Scientist: The target is a DUF493 domain-containing protein: MQKENKDPYSNLKTRLAETNDWPSQYLYKFIYLSNPSNIEKLKDIFKPTDAKFNIKNSKNNKYTSVSVRITAKNPDLVIRYYKKVNEQIENVILL

The starting nanobody, numbered sequentially rather than by an antibody scheme, is: EVQLVESGGGVVQPGRSLRLSCAASGFDLLFALMHWVRQAPGKGLEWIGNIQLLGITSYNPSLKSLVTISRDDSTNTLYLQMNSLRAEDTAIYYCARMDVTPDYMTFDYWGKGTLVTVSS

In silico complex, binder last:
């Protein structure tokens, strides 16, 4: 069965499976234009996890950087949270 | 060594389409925040758009209906599709990698550019 459109998540899944042992500690980094509501959204998204947050604002307070560390059992879990963040936070940079 | 090489430019008639390529080496495009930027003669740099993890794209609102950014992870190549080309699209087109830190978003590597001339 051949798919016409490539699934961008399958490439990431393959690379994560190749480069990590699982389960693993995974570190997300998110950057967005500063908006206080976004940290609450991130906390809600990651609520089911053991997430630990580190929040930094840029010197001029224009951007917020959030690091989120979780215990991830497999690449699918990592990708699930990337999807949730991208769906709920406008113009987020996923690092 | 990081290298970005654009290709596919040339002389094209108004109304036509053109696809530009950016071959990347020394790093994995899958994890990179990559941009297309252009510079028309005598003008400043104009941001076209970017592509990041998960294939997520963002575009300059003035160009959004005319351009599409994509990549092929198997060949480590970034693409810019341009449609309905106009004389004002005449420019040198660059691909660039963005280095993102908490305080700075800067382009750390640029290609040499590829010239697109839209001329009847």
């Amino acid at each position: 069965m051949q798919k016409e459109n490539k699934d961008p998540y399958s490439n990431l899944k393959t690379r994560l499976a190749e480069t990590n042992d699982w389960p693993s500690q995974y570190l997300y980094k998110f950057i967005y234009l500063s908006n206080p509501s976004n940290i609450e959204k991130l906390k809600d998204i990651f609520k089911p996890t053991d997430a630990k947050f580190n929040i930094k604002n840029s010197k001029n307070n224009k951007y917020t950087s959030v690091s989120v560390r979780i215990t991830a059992k497999n690449p699918d879990l990592v990708i699930r949270y990337y999807k949730k963040v991208n769906e709920q936070i406008e113009n987020v940079i996923l690092l | 060594e990081v290298q970005l090489v654009e290709s596919g430019g040339g002389v094209v008639q108004p109304g036509r389409s053109l696809r530009l390529s950016c071959a990347a080496s020394g790093f994995d495009l899958l994890f990179a925040l990559m941009h297309w930027v252009r510079q028309a003669p005598g003008k400043g740099l104009e941001w076209i758009g970017n592509i990041q993890l998960l294939g997520i794209t963002s575009y300059n609102p003035s160009l959004k209906s005319l351009v599409t950014i994509s990549r092929d992870d198997s060949t480590n190549t970034l693409y810019l599709q341009m449609n309905s080309l106009r004389a004002e699209d005449t420019a040198i087109y660059y691909c660039a990698r963005m280095d993102v830190t908490p305080d700075y978003m800067t382009f750390d590597y640029w290609g040499k550019g590829t010239l697109v001339t839209v001329s009847s």

Colleague: All structures and outcomes here are computed predictions, not laboratory measurements.

Scientist: What happens with binder Leu53 to Tyr, in CDR2?

Colleague: It is predicted to diminish binding greatly. Leu53 nestles among target Leu12, Tyr82 and Leu94, whereas the tyrosine variant cannot be placed reliably. That hydrophobic patch may not accommodate a larger ring with a polar tip.

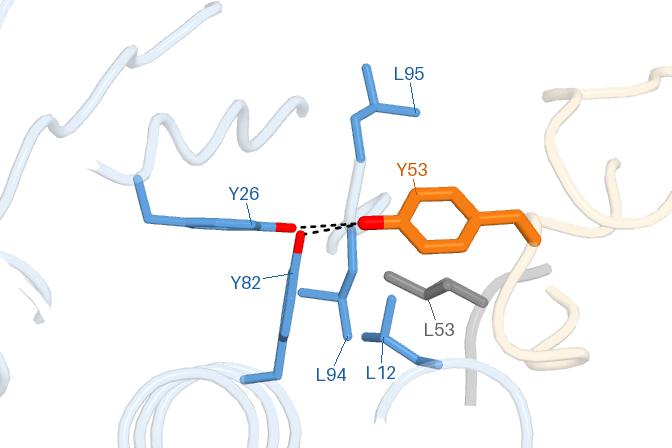
Leu53 to Tyr, with the old side chain gray, the new one orange, and target residues including Leu12, Tyr82 and Leu94 blue. Here and below, any dashes link polar atoms that lie close in one sampled model; only those that persist from model to model count as bonds in the text.

Scientist: And binder Asp103 to Tyr, in CDR3?

Colleague: Computed binding goes down. Asp103 lies against target Ser58 and Lys59 and hydrogen bonds to the Lys59 backbone. With tyrosine the complex becomes uncertain, so blaming the loss of that bond is only an inference.

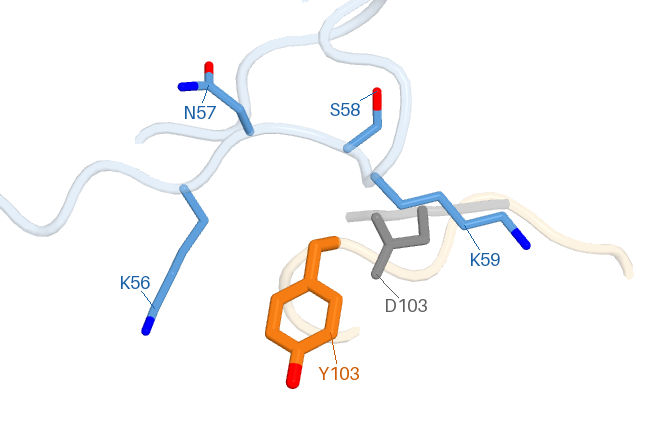
Asp103 to Tyr beside target Lys56, Asn57, Ser58 and Lys59.

Scientist: What about Met105 to Trp in the same binder loop?

Colleague: Predicted binding is about the same, so the starting design stays. Both side chains contact target Tyr63 and Ile93, suggesting that this surface has room for an aromatic ring.

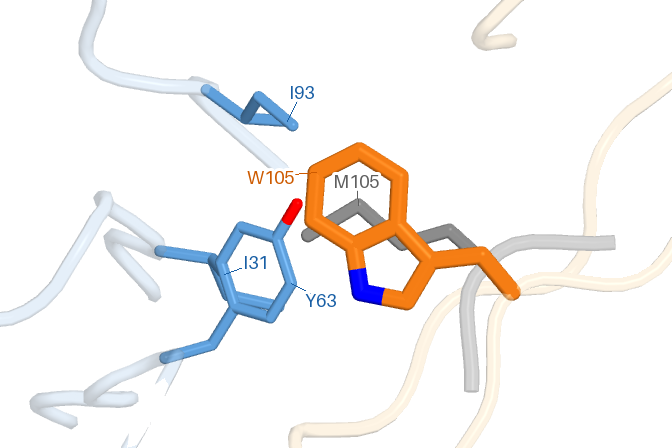
Met105 to Trp with target Ile31, Tyr63 and Ile93.

Scientist: Suppose the binder's CDR1 takes Phe31 to Asn and Leu33 to Val.

Colleague: That candidate is expected to be a much weaker binder. Phe31 rests against target Leu12 and Arg15, and Leu33 against target Ile93, but the variant has no dependable placement. Both substitutions remove hydrophobic surface, and either could be responsible.

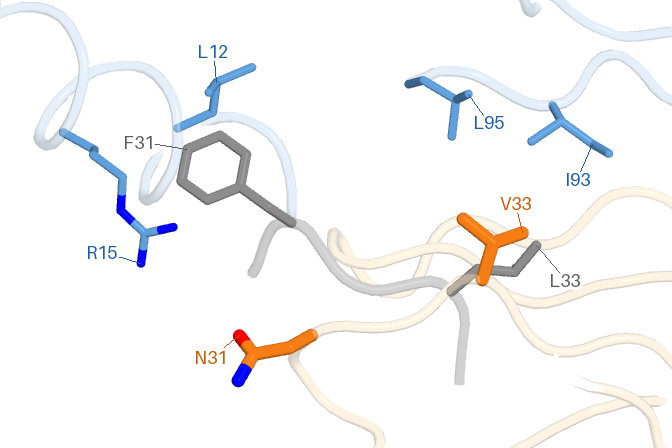
Phe31 to Asn and Leu33 to Val with target Leu12, Arg15, Ile93 and Leu95.

Scientist: How does the binder fare with Leu30 to Met in CDR1, plus Asp103 to Tyr?

Colleague: Computed binding hardly moves, and neither is kept. Met30 adds target Leu12 to leucine's contacts with Asn11 and Arg15. Tyr103 keeps target Ser58 but trades Lys59 for Lys56, Asn57 and Ser65. Elsewhere, the binder's CDR2 loses some packing, and its framework Asp73 loses a hydrogen bond to target Asn11. Since Tyr103 alone is unfavorable, Met30 may be compensating.

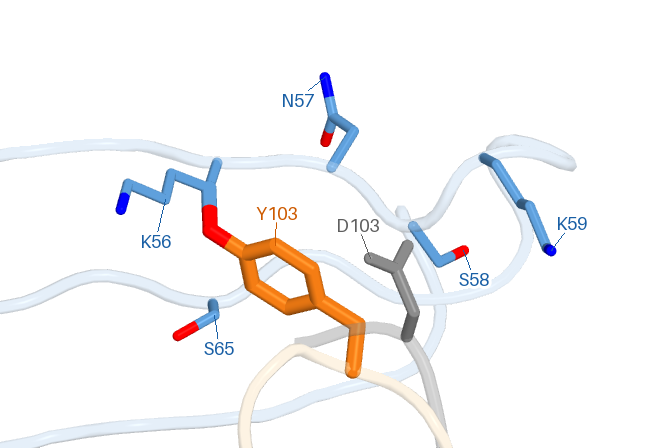
Asp103 to Tyr among target Lys56, Asn57, Ser58, Lys59 and Ser65.

Scientist: What about binder Gly55 to Leu, in CDR2?

Colleague: It is predicted to boost binding, making this the best design so far. Glycine only grazes target Pro8, while leucine settles against its ring. That nonpolar contact plausibly explains the gain, even though binder Leu30 loses touch with target Arg15.

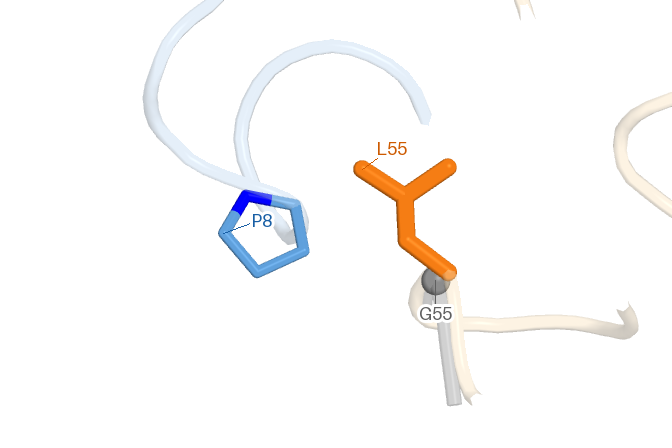
Gly55 to Leu next to target Pro8.

Scientist: With Leu55 carried forward, what does binder Pro102 to Val do in CDR3?

Colleague: Computed binding falls. Proline meets target Ser58 and Ser65, but valine finds no consistent partner. Nearby, binder Asp103 loses its hydrogen bond to target Lys59, and binder Met105 leaves target Ile93. Proline restricts the backbone, so it may hold this loop in shape.

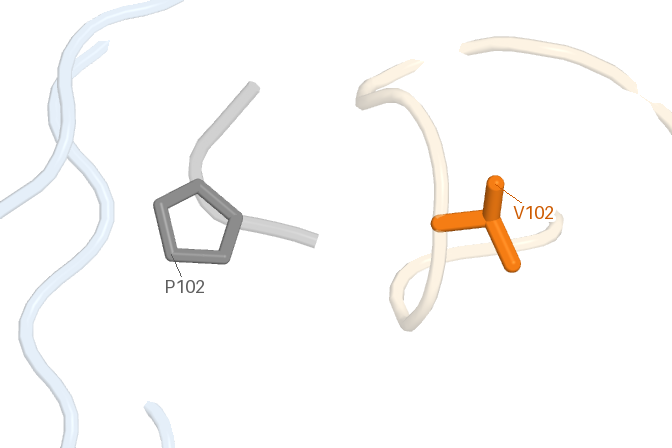
Pro102 to Val, with the old binder laid onto the new pose and no target residue close enough to draw.

Scientist: And Gln52 to Lys with Leu53 to Val, in the binder's CDR2?

Colleague: A far weaker binder is expected. Gln52 hydrogen bonds to the backbone of target Val92 and Leu94, beside the patch that binder Leu53 fills. Lysine cannot both donate and accept hydrogen bonds as an amide does, and valine has less reach than leucine. Either could matter, but the variant's position is unresolved.

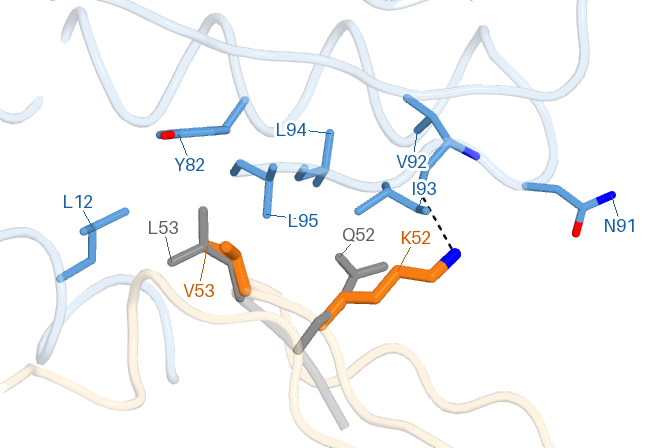
Gln52 to Lys and Leu53 to Val with target residues including Leu12, Tyr82, Val92 and Leu94.

Scientist: What if the binder combines Leu54 to Tyr in CDR2 with Thr101 to Met in CDR3?

Colleague: Computed binding drops sharply. Leu54 sits against target Tyr9, Tyr82 and Leu94, while Thr101 merely brushes target Ile31. No trustworthy arrangement emerges for the variant. Crowding by Tyr54 is plausible, though its effect cannot be separated from that of Met101.

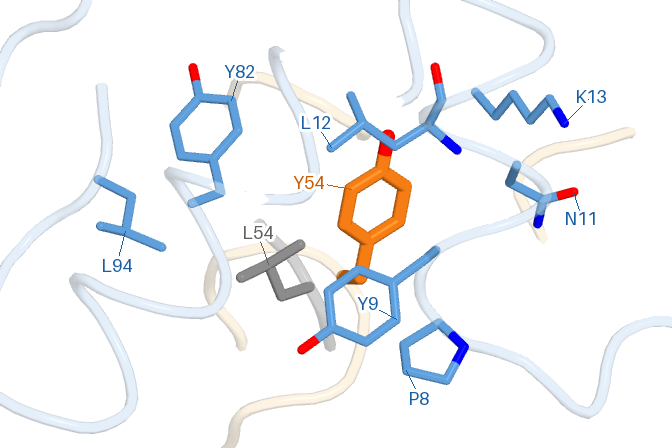
Leu54 to Tyr, laid onto the earlier design's pose, near target residues including Tyr9, Tyr82 and Leu94.

Scientist: How about binder Leu30 to Ile with Met105 to Phe?

Colleague: Computed binding goes up greatly, and both join Leu55 in the best design so far. Ile30 keeps leucine's current contacts with target Asn11 and Leu12 and regains Arg15. Phe105 meets target Tyr63 and Ile93 as methionine does, perhaps more snugly with its rigid ring. Binder Leu54 also gains target Lys83, while binder Leu55 leaves Pro8 and Asp73 loses its hydrogen bond to Asn11. Neither substitution can take the credit alone.

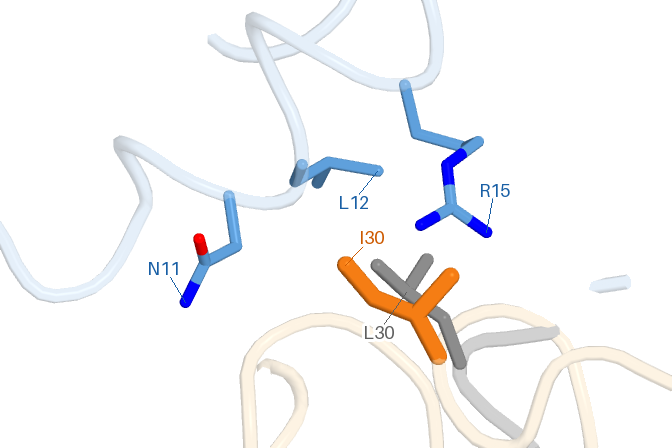
Leu30 to Ile against target Asn11, Leu12 and Arg15.

Scientist: From that binder, what follows from Asp28 to Pro in CDR1 and Leu54 to Val?

Colleague: The pair is predicted to diminish binding severely. Asp28 forms a salt bridge with target Arg15, and Leu54 touches target Tyr9, Tyr82, Lys83 and Leu94. The new contacts are uncertain, but proline removes the charge and valine shortens the side chain, so either could be costly.

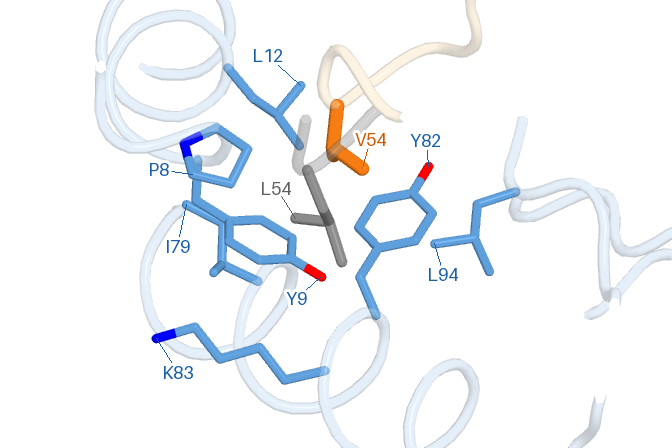
Leu54 to Val amid target residues including Tyr9, Tyr82, Lys83 and Leu94.

Scientist: And binder Leu33 to Tyr together with Pro102 to Val?

Colleague: This candidate is expected to bind much more weakly. Tyr33 leans on target Ile93, which leucine now only skims. Val102 keeps target Ser58 and Ser65 and adds Lys56, Asn57, Tyr63 and Thr64. Binder Leu54 loses target Lys83, but the contacts don't readily explain so large a drop.

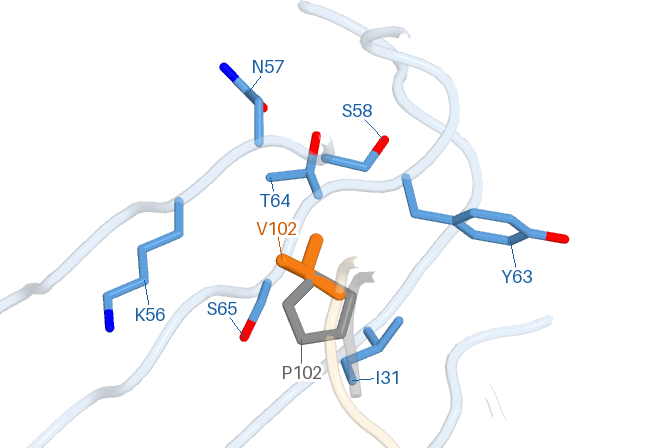
Pro102 to Val with target residues including Lys56, Ser58, Tyr63 and Ser65.

Scientist: What if binder Pro102 to Val is paired with Gln52 to Met?

Colleague: Computed binding goes far down. Met52 touches target Ile93 in place of glutamine's hydrogen bonds to Val92 and Leu94, and Val102 spreads onto target Asn57, Tyr63 and Thr64. Binder Leu55 regains target Pro8, but binder Leu54 loses Lys83 and Leu94. This pair alone cannot apportion the blame.

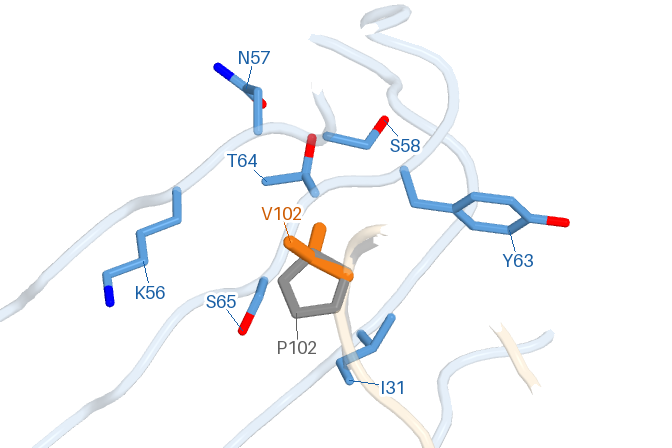
Pro102 to Val near target residues including Asn57, Ser58, Thr64 and Ser65.

Scientist: What does Pro102 to Val do by itself in the best design so far?

Colleague: It is predicted to diminish binding greatly. Valine adds target Lys56, Asn57, Tyr63 and Thr64 to proline's contacts. The binder also recovers its contact with target Pro8 and hydrogen bond to Asn11, while losing Lys83. Valine is thus unfavorable whether it gains contacts or, as earlier, loses them, which suggests that proline's backbone constraint is what counts.

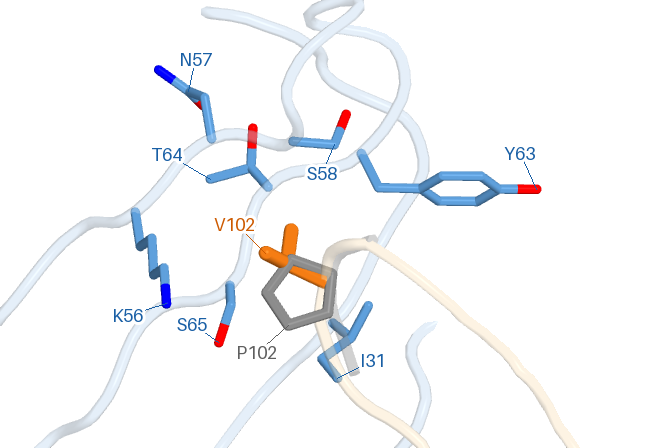
Pro102 to Val alongside target residues including Lys56, Asn57, Tyr63 and Thr64.

Scientist: How about binder Leu33 to Ile with Thr101 to Tyr?

Colleague: The expected result is a much weaker binder. Ile33 engages target Ile93 more fully and reaches Leu95, while Tyr101 has no stable contact to replace threonine's light touch on target Ile31. Binder Pro102 loses target Ser58 and Ser65, and binder Asp103 also loses Ser58. The bulky tyrosine may displace CDR3, though neither substitution is isolated.

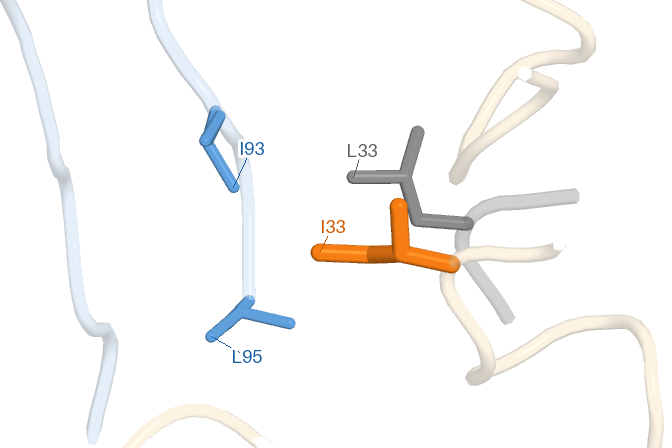
Leu33 to Ile beside target Ile93 and Leu95.

Scientist: And binder Gln52 to Met alone?

Colleague: Computed binding falls steeply. Methionine lies against target Ile93 but cannot reproduce glutamine's hydrogen bonds to the Val92 and Leu94 backbone. The two side chains are similar in size, so the polar amide is probably what this site needs.

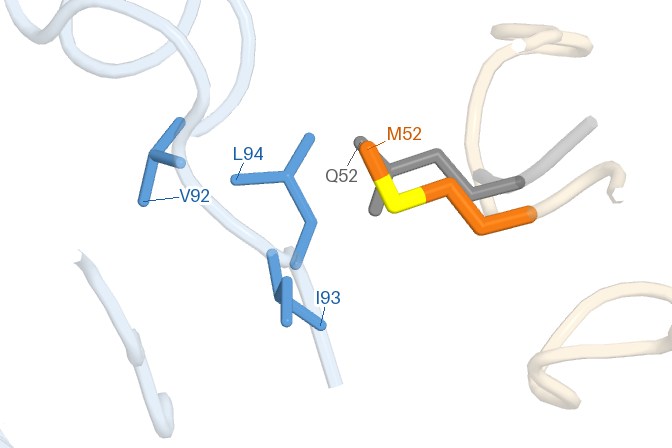
Gln52 to Met with target Val92, Ile93 and Leu94.

Scientist: What comes of binder Leu53 to Met plus Asp103 to Tyr?

Colleague: Together they are predicted to diminish binding greatly. They alter both the leucine seated among target Leu12, Tyr82 and Leu94 and the aspartate bonded to target Lys59, leaving the binder's placement in doubt. Tyr103 alone is unfavorable in the starting design, so methionine's share is unknown.

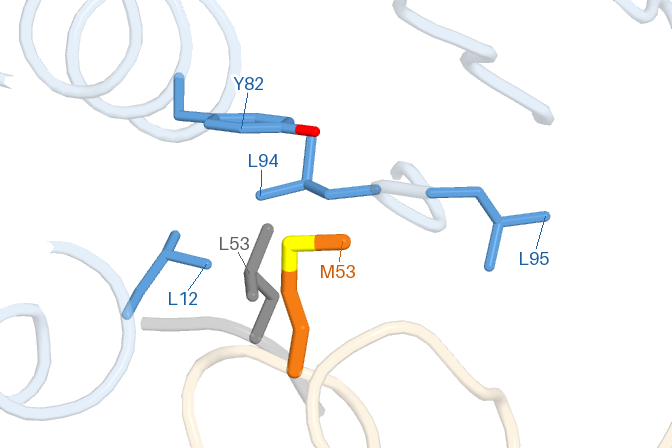
Leu53 to Met among target Leu12, Tyr82, Leu94 and Leu95.

Scientist: Suppose the binder's CDR2 takes Leu53 to Glu and Ile56 to Asn.

Colleague: Far weaker binding is expected. Leu53 occupies the hydrophobic patch around target Leu94, and Ile56 rests on target Asn86. The variant yields no convincing complex. Burying a charge in that patch is probably costly, although the smaller, polar Asn56 may contribute.

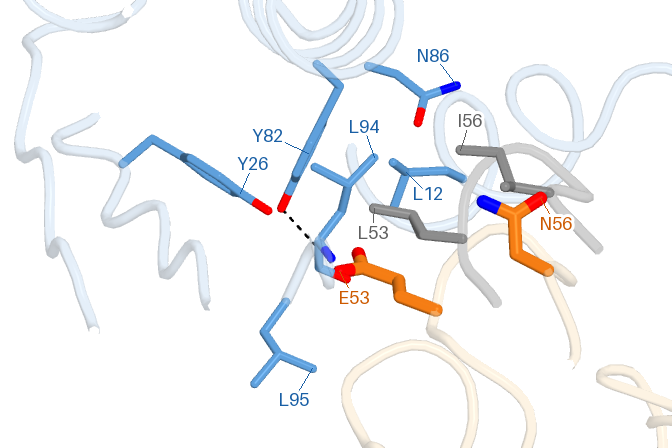
Leu53 to Glu and Ile56 to Asn with target residues including Leu12, Tyr82, Asn86 and Leu94.

Scientist: What about binder Phe107 to Tyr, in CDR3?

Colleague: Computed binding is essentially unchanged, and phenylalanine stays. Neither residue contacts the target consistently, so the added hydroxyl presumably has little to act on.

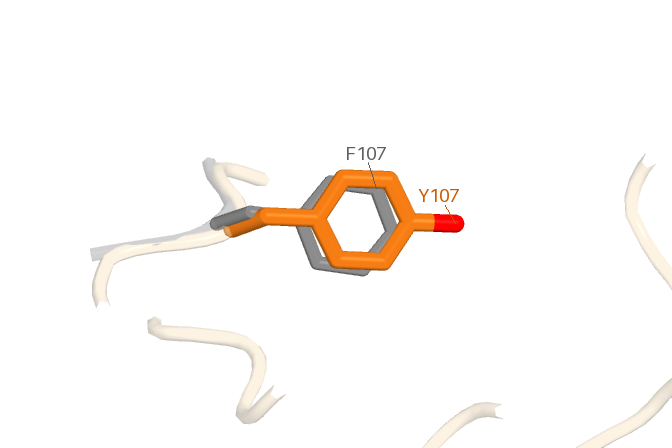
Phe107 to Tyr, with no target residue near enough to draw.

Scientist: Which design is best overall?

Colleague: The one carrying Leu30 to Ile, Gly55 to Leu and Met105 to Phe. It is expected to be a far stronger binder than the start, with moderate confidence in its predicted interface.

Its sequence is: EVQLVESGGGVVQPGRSLRLSCAASGFDLIFALMHWVRQAPGKGLEWIGNIQLLLITSYNPSLKSLVTISRDDSTNTLYLQMNSLRAEDTAIYYCARMDVTPDYFTFDYWGKGTLVTVSS

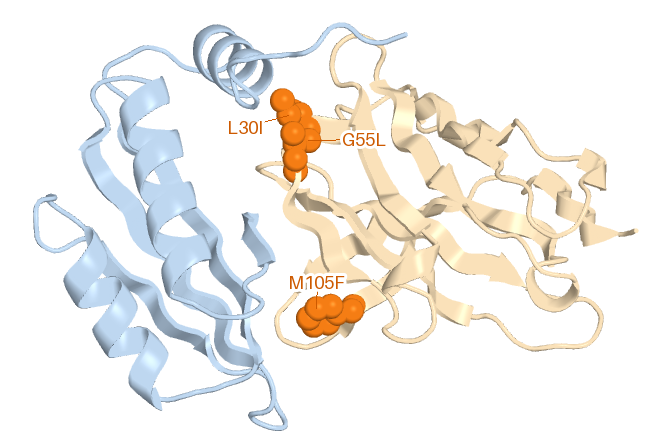
The final complex, with the target pale blue, the binder pale orange and side chains that differ from the start as orange spheres.

Scientist: What does this target want from a binder?

Colleague: The predictions favor hydrophobic side chains of the right shape, supported by specific polar contacts. In the binder's CDR2, that means leucines at 53 and 54 against target Tyr82 and Leu94, with the Gln52 amide bonding to the target backbone. In CDR1, Ile30 and Phe31 cover the target helix at Leu12 and Arg15, and acidic Asp28 pairs with that arginine. In CDR3, they favor rigid Pro102, Asp103 at target Lys59, and a large hydrophobic residue such as Phe105 against target Tyr63 and Ile93. Binder Leu55 helps when introduced, though its Pro8 contact does not persist, and Ile30 and Phe105 are supported only as a pair.

The predictions argue against tyrosine at binder position 53, methionine at 52, valine at 102 and, on its own, tyrosine at 103. Every paired substitution that replaces binder Asp28, Phe31, Leu53 or Leu54 also fares badly, with individual blame less certain. Avoid trading Gln52's hydrogen bonds or Pro102's rigidity for extra contacts.